Target, a peptidase A2 domain-containing protein from Chamaesiphon polymorphus: MTLPENERTVSWNPLYPVTLAKPLGTRIGLNGRQQNIYMVVDSGSEVSLIDRELGYLLGMTLLPEEIPRTGEGVGGEIQYVNRSLDLTIDGRAFKAPVAWLISDIAPAPLLLGREVVFDLFDIKFVQAEKRIEFEWRGEGDASETAA

Starting minibinder, 94 residues: MFRRRKRNTLDPNDPEYIMHLQYLDRLELLMERFVEEAERSPELREEVMERYDRRAEALGREIDRLGEYNRAMARVVRREHDRIARRARRARRR

Computed backbone of the complex, before any changes:
Amino acid sequence: MTLPENERTVSWNPLYPVTLAKPLGTRIGLNGRQQNIYMVVDSGSEVSLIDRELGYLLGMTLLPEEIPRTGEGVGGEIQYVNRSLDLTIDGRAFKAPVAWLISDIAPAPLLLGREVVFDLFDIKFVQAEKRIEFEWRGEGDASETAA
Amino acid sequence: MFRRRKRNTLDPNDPEYIMHLQYLDRLELLMERFVEEAERSPELREEVMERYDRRAEALGREIDRLGEYNRAMARVVRREHDRIARRARRARRR
Repeated sequence: MTLPENERTVSWNPLYPVTLAKPLGTRIGLNGRQQNIYMVVDSGSEVSLIDRELGYLLGMTLLPEEIPRTGEGVGGEIQYVNRSLDLTIDGRAFKAPVAWLISDIAPAPLLLGREVVFDLFDIKFVQAEKRIEFEWRGEGDASETAA
Repeated sequence: MFRRRKRNTLDPNDPEYIMHLQYLDRLELLMERFVEEAERSPELREEVMERYDRRAEALGREIDRLGEYNRAMARVVRREHDRIARRARRARRR
């Protein structure tokens, strides 16, 4: 009698599925290299943000000599470090910078920000149909020698 | 912060519900990871389990706050949090 699953709501926190894969690093025997999650598409954020636990599950650690940076977000001042992750969105894999939140904020949002991501996709918010469209615009980013 | 009126029904496609569920999914993965880490490096057991406990408690408090404006959602999220807590207790009794 019951069923269908067409009741999506994209109100004020638009979510999009993202696959994250860890940078190189030491892992503890768990099956956590790849994480499939929803992130908030946030054109107000300069760079993507992941919370402390997600970074840990991806294999990140804070290096002994590393001093966290200070930024503004998530309702106040935060501390973070810069990392790089392999992202896959709609089957398109690419490397992007992320801010890894070190502050003990729980829960914290997972934000998909402008740097790299908005260069590689045109993003269309279709609120009337409660969905977001990503359209791939990147292709080796102009030239294979442009790196 | 602009908020809508309190709701007492569960919408499984509500972004807030999805976010809470994935916080709990990560909490469960974190528990599994810390148990395995403690087995490989017993000297770290107490430190990693205390870190897990603090995270689990913080999420519990956030679920309480959710209940102040959406009781139906909080009930479902709390049930999952409780399940994870029971699993964590069993894993630690080794």

The site spans a target helix carrying Arg52, Glu53, Leu54, Tyr56 and Leu57, strand residues including Leu15, Tyr38 and Leu110, and loops including Leu30 to Arg33 and Ser103 to Pro107. The binder meets it with two helices. All structures here are predictions, and every effect on binding is computed from their interfaces rather than measured. Mutations are always in the binder, and each variant is compared with the working design, the best so far.

## Variant 1

With p.Met19Gln + p.Tyr52His, predicted binding is much weaker. Binder Met19 rests on target Leu15, while binder Tyr52 has no consistent partner. The variant cannot be placed reliably. Polar glutamine may suit the leucine poorly, though either mutation could be responsible.

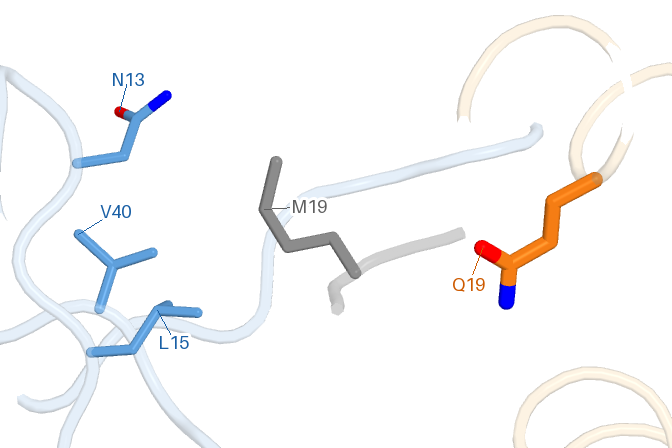
The p.Met19Gln mutation, overlaid on the earlier pose near target Asn13, Leu15 and Val40, with the old side chain gray, the new one orange and target residues blue. These views use one predicted model apiece and draw its polar contacts as dashes; the text counts only contacts that most of the models share.

## Variant 2

The pair p.Pro15His + p.Arg55Gln is predicted to be very harmful. His15 keeps proline's contact with target Leu15 and adds target Asn13. Gln55 hydrogen-bonds to target Glu53 and Asp104, but lacks arginine's salt bridge to Glu53 and its bond to the Ile105 backbone. The binder shifts, and the lost charge is a plausible cause.

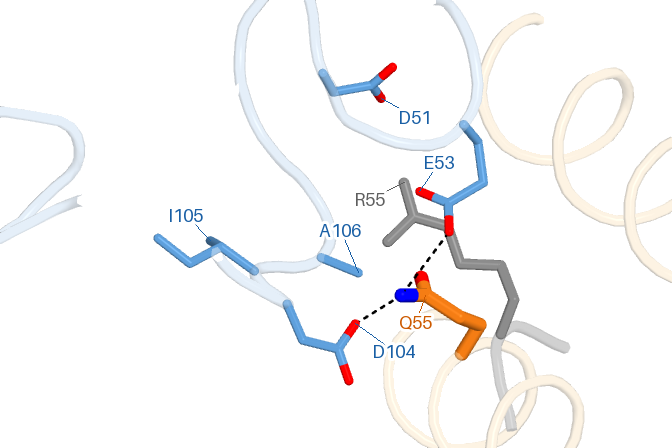
Position 55 in p.Arg55Gln, with target Glu53, Asp104, Ile105 and Ala106.

## Variant 3

By the model, p.Gln22Pro + p.Arg33Leu is far less likely to bind. Binder Gln22 and Arg33 normally hydrogen-bond to the target backbone at Tyr38 and Leu57, respectively. Neither new side chain can do this, and proline may also distort the first helix. No dependable pose emerges.

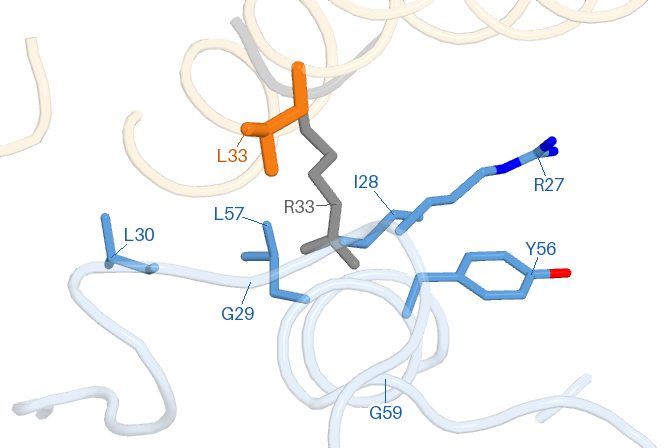
The p.Arg33Leu mutation beside target Leu30, Tyr56 and Leu57.

## Variant 4

Predicted binding is far weaker for p.Gln22Ala + p.Leu30Arg. Alanine cannot make glutamine's bond to target Tyr38, and arginine puts a charge where binder Leu30 lies against target Glu53 and Tyr56. With the binder's placement uncertain, both explanations remain tentative.

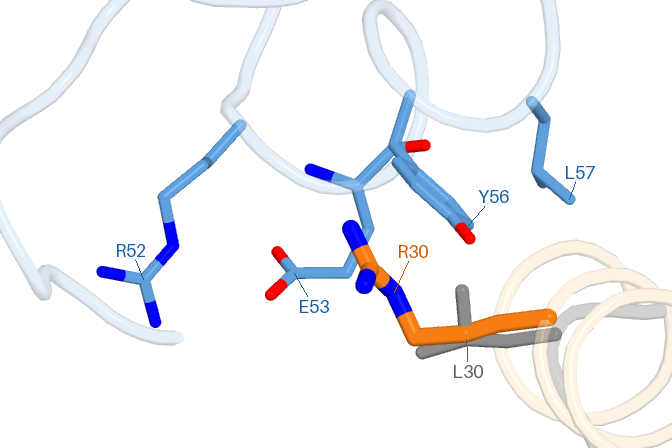
The p.Leu30Arg mutation, overlaid on the earlier pose near target Arg52, Glu53, Tyr56 and Leu57.

## Variant 5

On its own, p.Glu37Met is predicted to be harmful. Glu37 hydrogen-bonds to target Tyr56, whereas methionine finds no lasting contact. The pose moves and binder Arg51 takes up Tyr56, apparently without making good the loss.

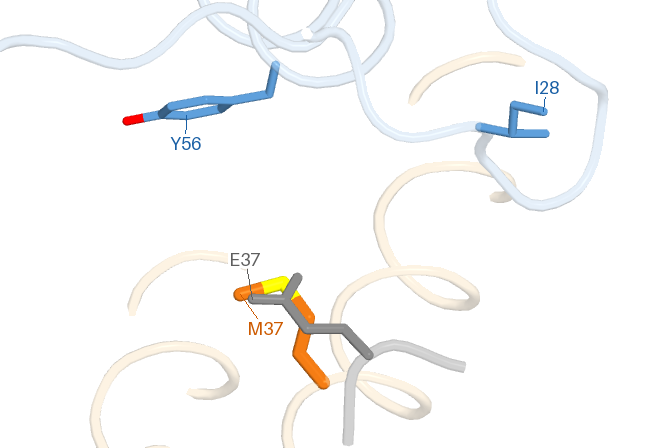
Position 37 in p.Glu37Met, with target Ile28 and Tyr56.

## Variant 6

The mutation p.Leu29Glu is predicted to be helpful and enters the working design. Glutamate preserves leucine's contact with target Leu57 and adds a salt bridge to target Arg33, suiting a spot between nonpolar and positive groups. The binder also resettles, with its Tyr23 trading a bond to the target Ala108 backbone for one to Glu53, which may contribute.

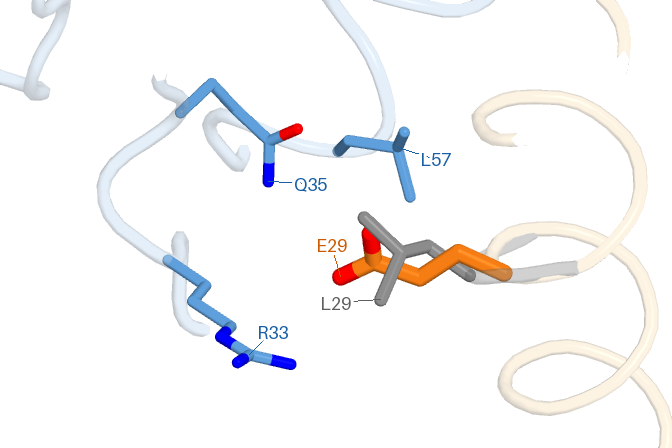
The p.Leu29Glu mutation with target Arg33, Gln35 and Leu57.

## Variant 7

With p.Met1Leu + p.Glu62His, predicted binding is stronger, and both mutations are carried forward. Position 1 has no regular target contact before or after. Glu62 touches target Pro107, and His62 covers Ala106 as well. A ring may suit this nonpolar loop tip better than a carboxylate, though the mutations are not tested separately.

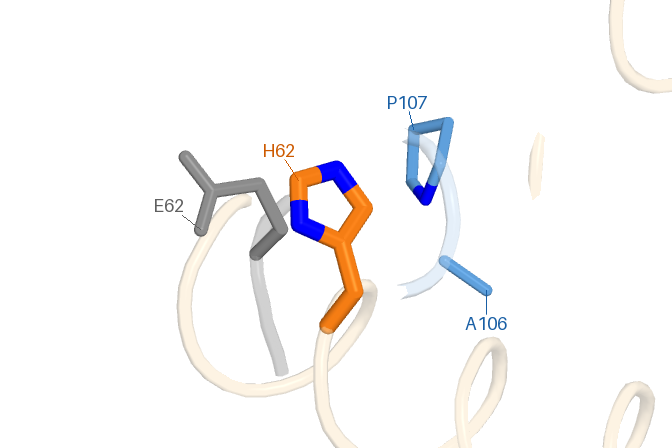
Position 62 in p.Glu62His, with target Ala106 and Pro107.

## Variant 8

The model makes p.Met19Val + p.Leu59Val much less likely to bind. Met19 reaches target Leu15 and Pro109, but valine reaches only Leu15. Binder position 59 goes from grazing target Ala106 and Pro107 to grazing Ala106 alone. These small losses hardly explain the drop, and valine's low helix propensity may matter.

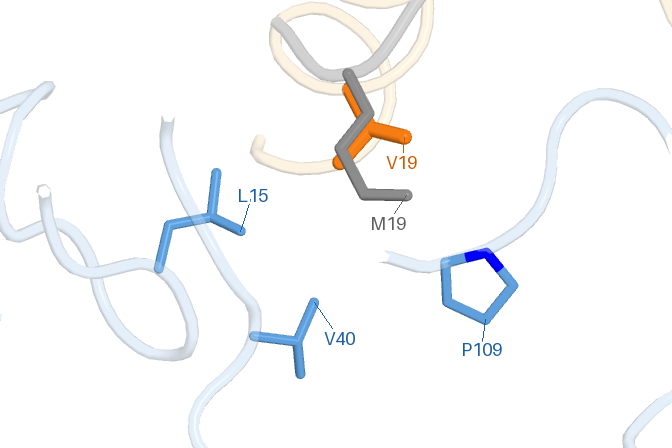
The p.Met19Val mutation near target Leu15, Val40 and Pro109.

## Variant 9

Together, p.Arg26His + p.Ala58Tyr are predicted to be strongly harmful. Binder Arg26 pairs with target Asp51 while lying along Leu54, Leu57 and Leu110; histidine retains only Leu57. Tyr58 settles against target Ile105 and Ala106, where alanine offers little, and the pose changes. Losing arginine's reach and charge seems the likelier cause.

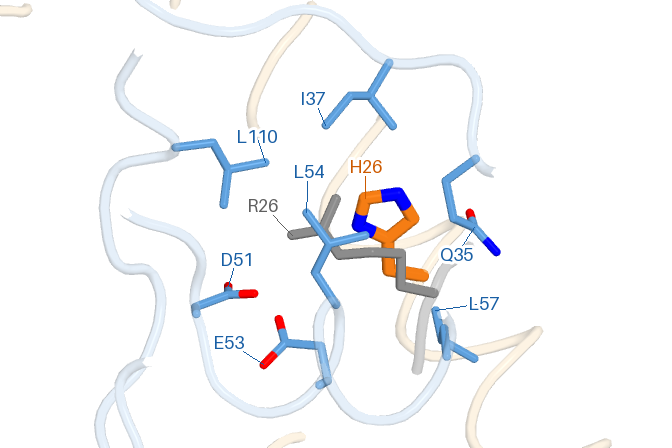
Position 26 in p.Arg26His, with target Asp51, Leu54, Leu57 and Leu110.

## Variant 10

For p.Phe34Gln, predicted binding is weaker. The binder's phenylalanine ring sits against target Leu30, while glutamine holds no contact and the binder moves. This single mutation suggests that the position needs a hydrophobic side chain.

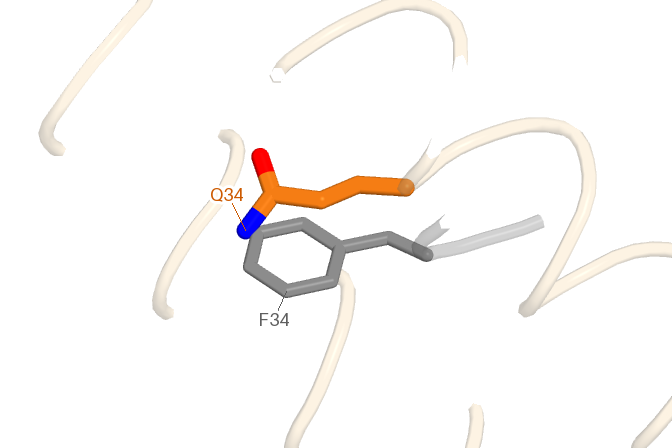
The p.Phe34Gln mutation, with the old binder overlaid on the new pose and no target residue close enough to draw.

## Variant 11

The combination p.Met19Leu + p.Tyr23Arg is less likely to bind, by the model. Leu19 keeps target Leu15 but misses Pro109. Arg23 stays on target Pro107 yet loses tyrosine's hydrogen bond and packing with Glu53, despite its complementary charge. In the altered pose, binder Leu30 also leaves target Glu53 and Leu57, so the cost may be spread out.

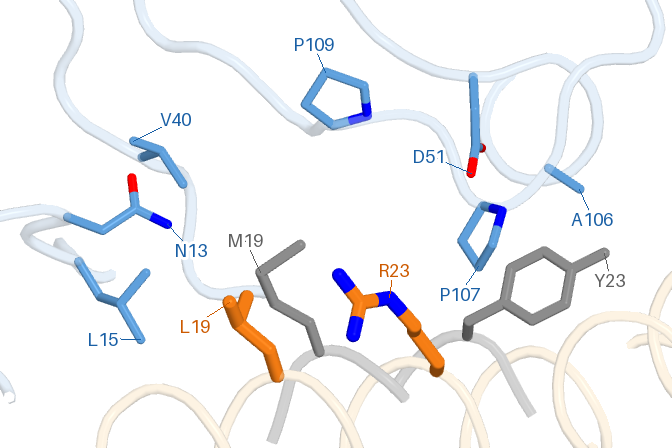
The p.Met19Leu + p.Tyr23Arg mutations near target Leu15, Pro107 and Pro109.

## Variant 12

Predicted binding becomes much weaker with p.Arg33Leu + p.His62Lys. Binder Arg33, although close to the like-charged target Arg33, touches target Leu30 and bonds to the Asn31 backbone; leucine loses these contacts. Lys62 preserves histidine's contacts and adds a bond to the target Ala106 backbone. That points toward position 33, though binder Arg55 also loses its bond to target Ile105.

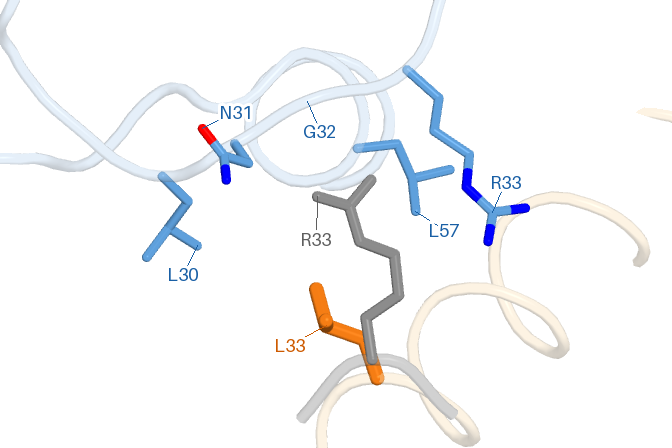
Position 33 in p.Arg33Leu, with target Leu30, Asn31 and Arg33.

## Variant 13

By the model, p.Arg3Asn + p.Ala58Leu is more likely to bind, and it becomes the working design. Neither residue at position 3 engages the target consistently. Ala58 only brushes target Asp104 and Ala106, whereas leucine lies against both, plausibly filling a gap. Binder Arg54 also replaces Arg55 as the salt-bridge partner of Asp104. Leucine's own share is not isolated.

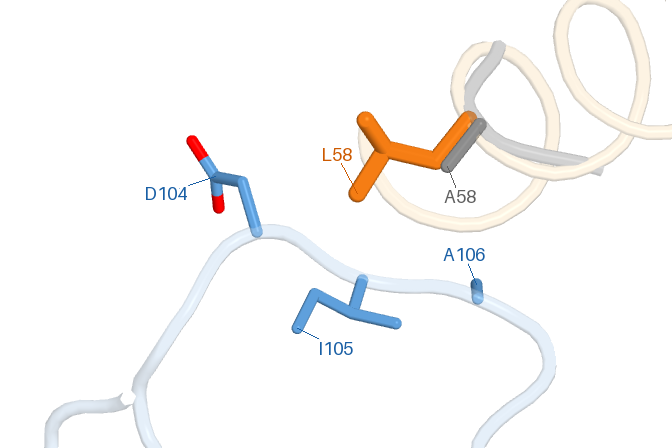
The p.Ala58Leu mutation with target Asp104, Ile105 and Ala106.

## Variant 14

The pair p.Met19Arg + p.Leu21Met is predicted to be very harmful. Binder Met19 now sits against target Leu15 and Leu110, while Leu21 has no regular partner. The variant has no reliable pose, perhaps because a charge fits badly among those leucines.

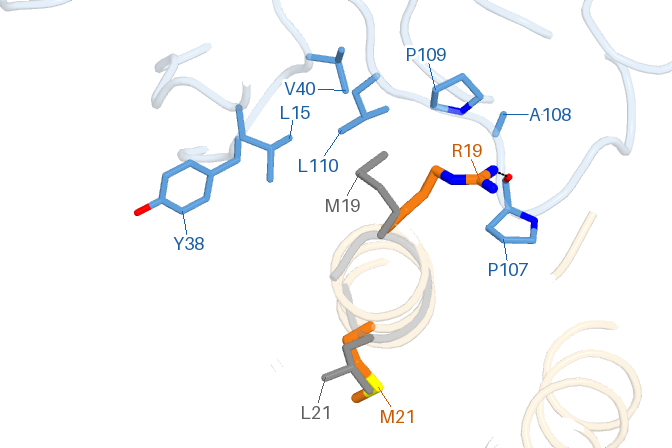
The p.Met19Arg + p.Leu21Met mutations near target Leu15, Tyr38 and Leu110.

## Variant 15

With p.Leu30Met + p.Arg55Asn, the design is far less likely to bind, by the model. Met30 keeps target Glu53 and Tyr56 but loses Leu57. Asn55 swaps arginine's likely repulsion with target Arg52 for a hydrogen bond, but gives up the Glu53 salt bridge and Ile105 backbone bond. The pose shifts, and as in variant 2, a neutral amide seems a poor substitute.

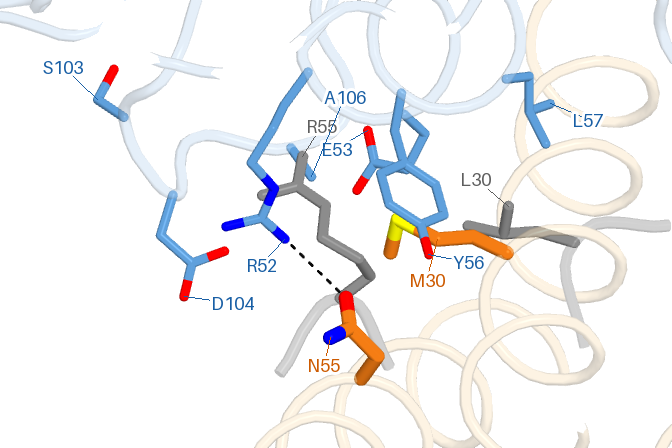
The p.Leu30Met + p.Arg55Asn mutations near target Arg52, Glu53, Tyr56 and Leu57.

## Variant 16

For p.Arg7Lys + p.Phe34Gln, predicted binding is much weaker. Position 7 has no stable target contact in either form. Gln34 forfeits the ring's packing on target Leu30 and Tyr56, and the binder moves. This agrees with variant 10, although the larger drop could reflect the changed working design or the lysine.

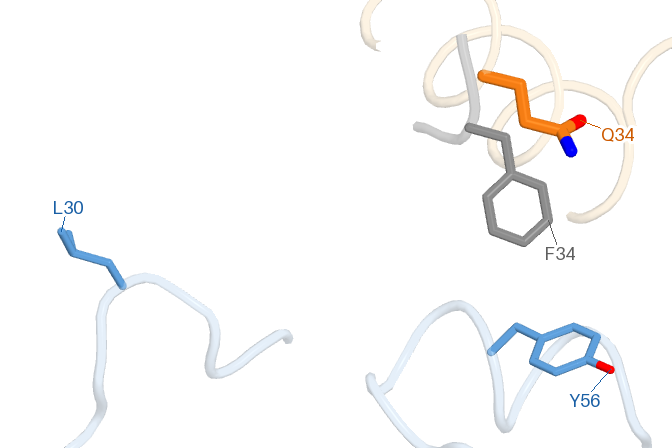
Position 34 in p.Phe34Gln, with target Leu30 and Tyr56.

## Variant 17

The mutations p.Arg26Val + p.Leu58Met are predicted to be highly harmful. Val26 touches target Glu53, Leu54 and Leu57, but loses Leu110 and the Asp51 salt bridge. Met58 contacts target Glu53 in place of Asp104 and Ala106. Either change could matter, though losing Asp51 echoes variant 9.

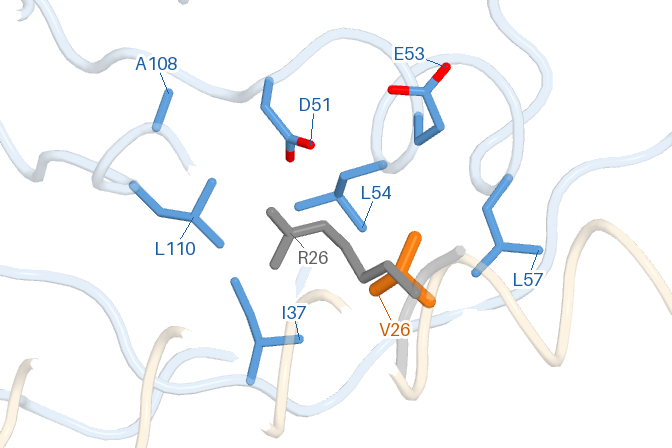
The p.Arg26Val mutation with target Asp51, Leu54, Leu57 and Leu110.

## The resulting design

The best design is variant 13, carrying p.Met1Leu + p.Arg3Asn + p.Leu29Glu + p.Ala58Leu + p.Glu62His. Its predicted binding is much stronger than the starting design's, and its interface is modelled with confidence.

Final sequence: LFNRRKRNTLDPNDPEYIMHLQYLDRLEELMERFVEEAERSPELREEVMERYDRRAELLGRHIDRLGEYNRAMARVVRREHDRIARRARRARRR

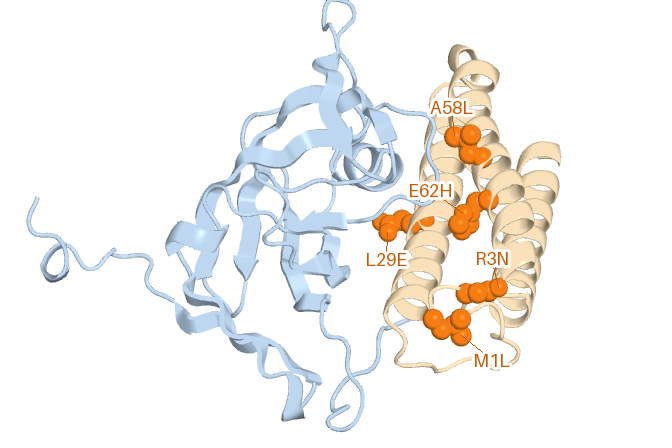
The whole final complex, with the target pale blue, the binder pale orange and side chains that differ from the start as orange spheres.

## What the target wants

The predictions favor long, positive side chains at binder positions 26 and 55. Arg26 pairs with target Asp51 across a bed of leucines, and Arg55 links target Glu53 with the Ile105 backbone. Binder Gln22, Tyr23 and Arg33 supply hydrogen bonds to the target's Tyr38 backbone, Glu53 and Asn31 backbone, respectively.

Hydrophobic packing is favored from binder Met19 on target Leu15 and Leu110, binder Leu30 on the target helix, and binder Phe34 on target Leu30 and Tyr56. The target's Asp104 to Pro107 loop appears to suit leucine at binder position 58 and histidine at 62.

Single mutations give the clearest evidence, favoring phenylalanine at 34 and glutamate at 29 and 37, although neither Glu29's salt bridge nor Glu37's hydrogen bond appears in the final model. The other preferences rest on paired mutations and are less certain. Overall, the predictions argue against shortening the interface arginines, placing polar or charged groups at 19, 30 or 34, and introducing proline within the first helix.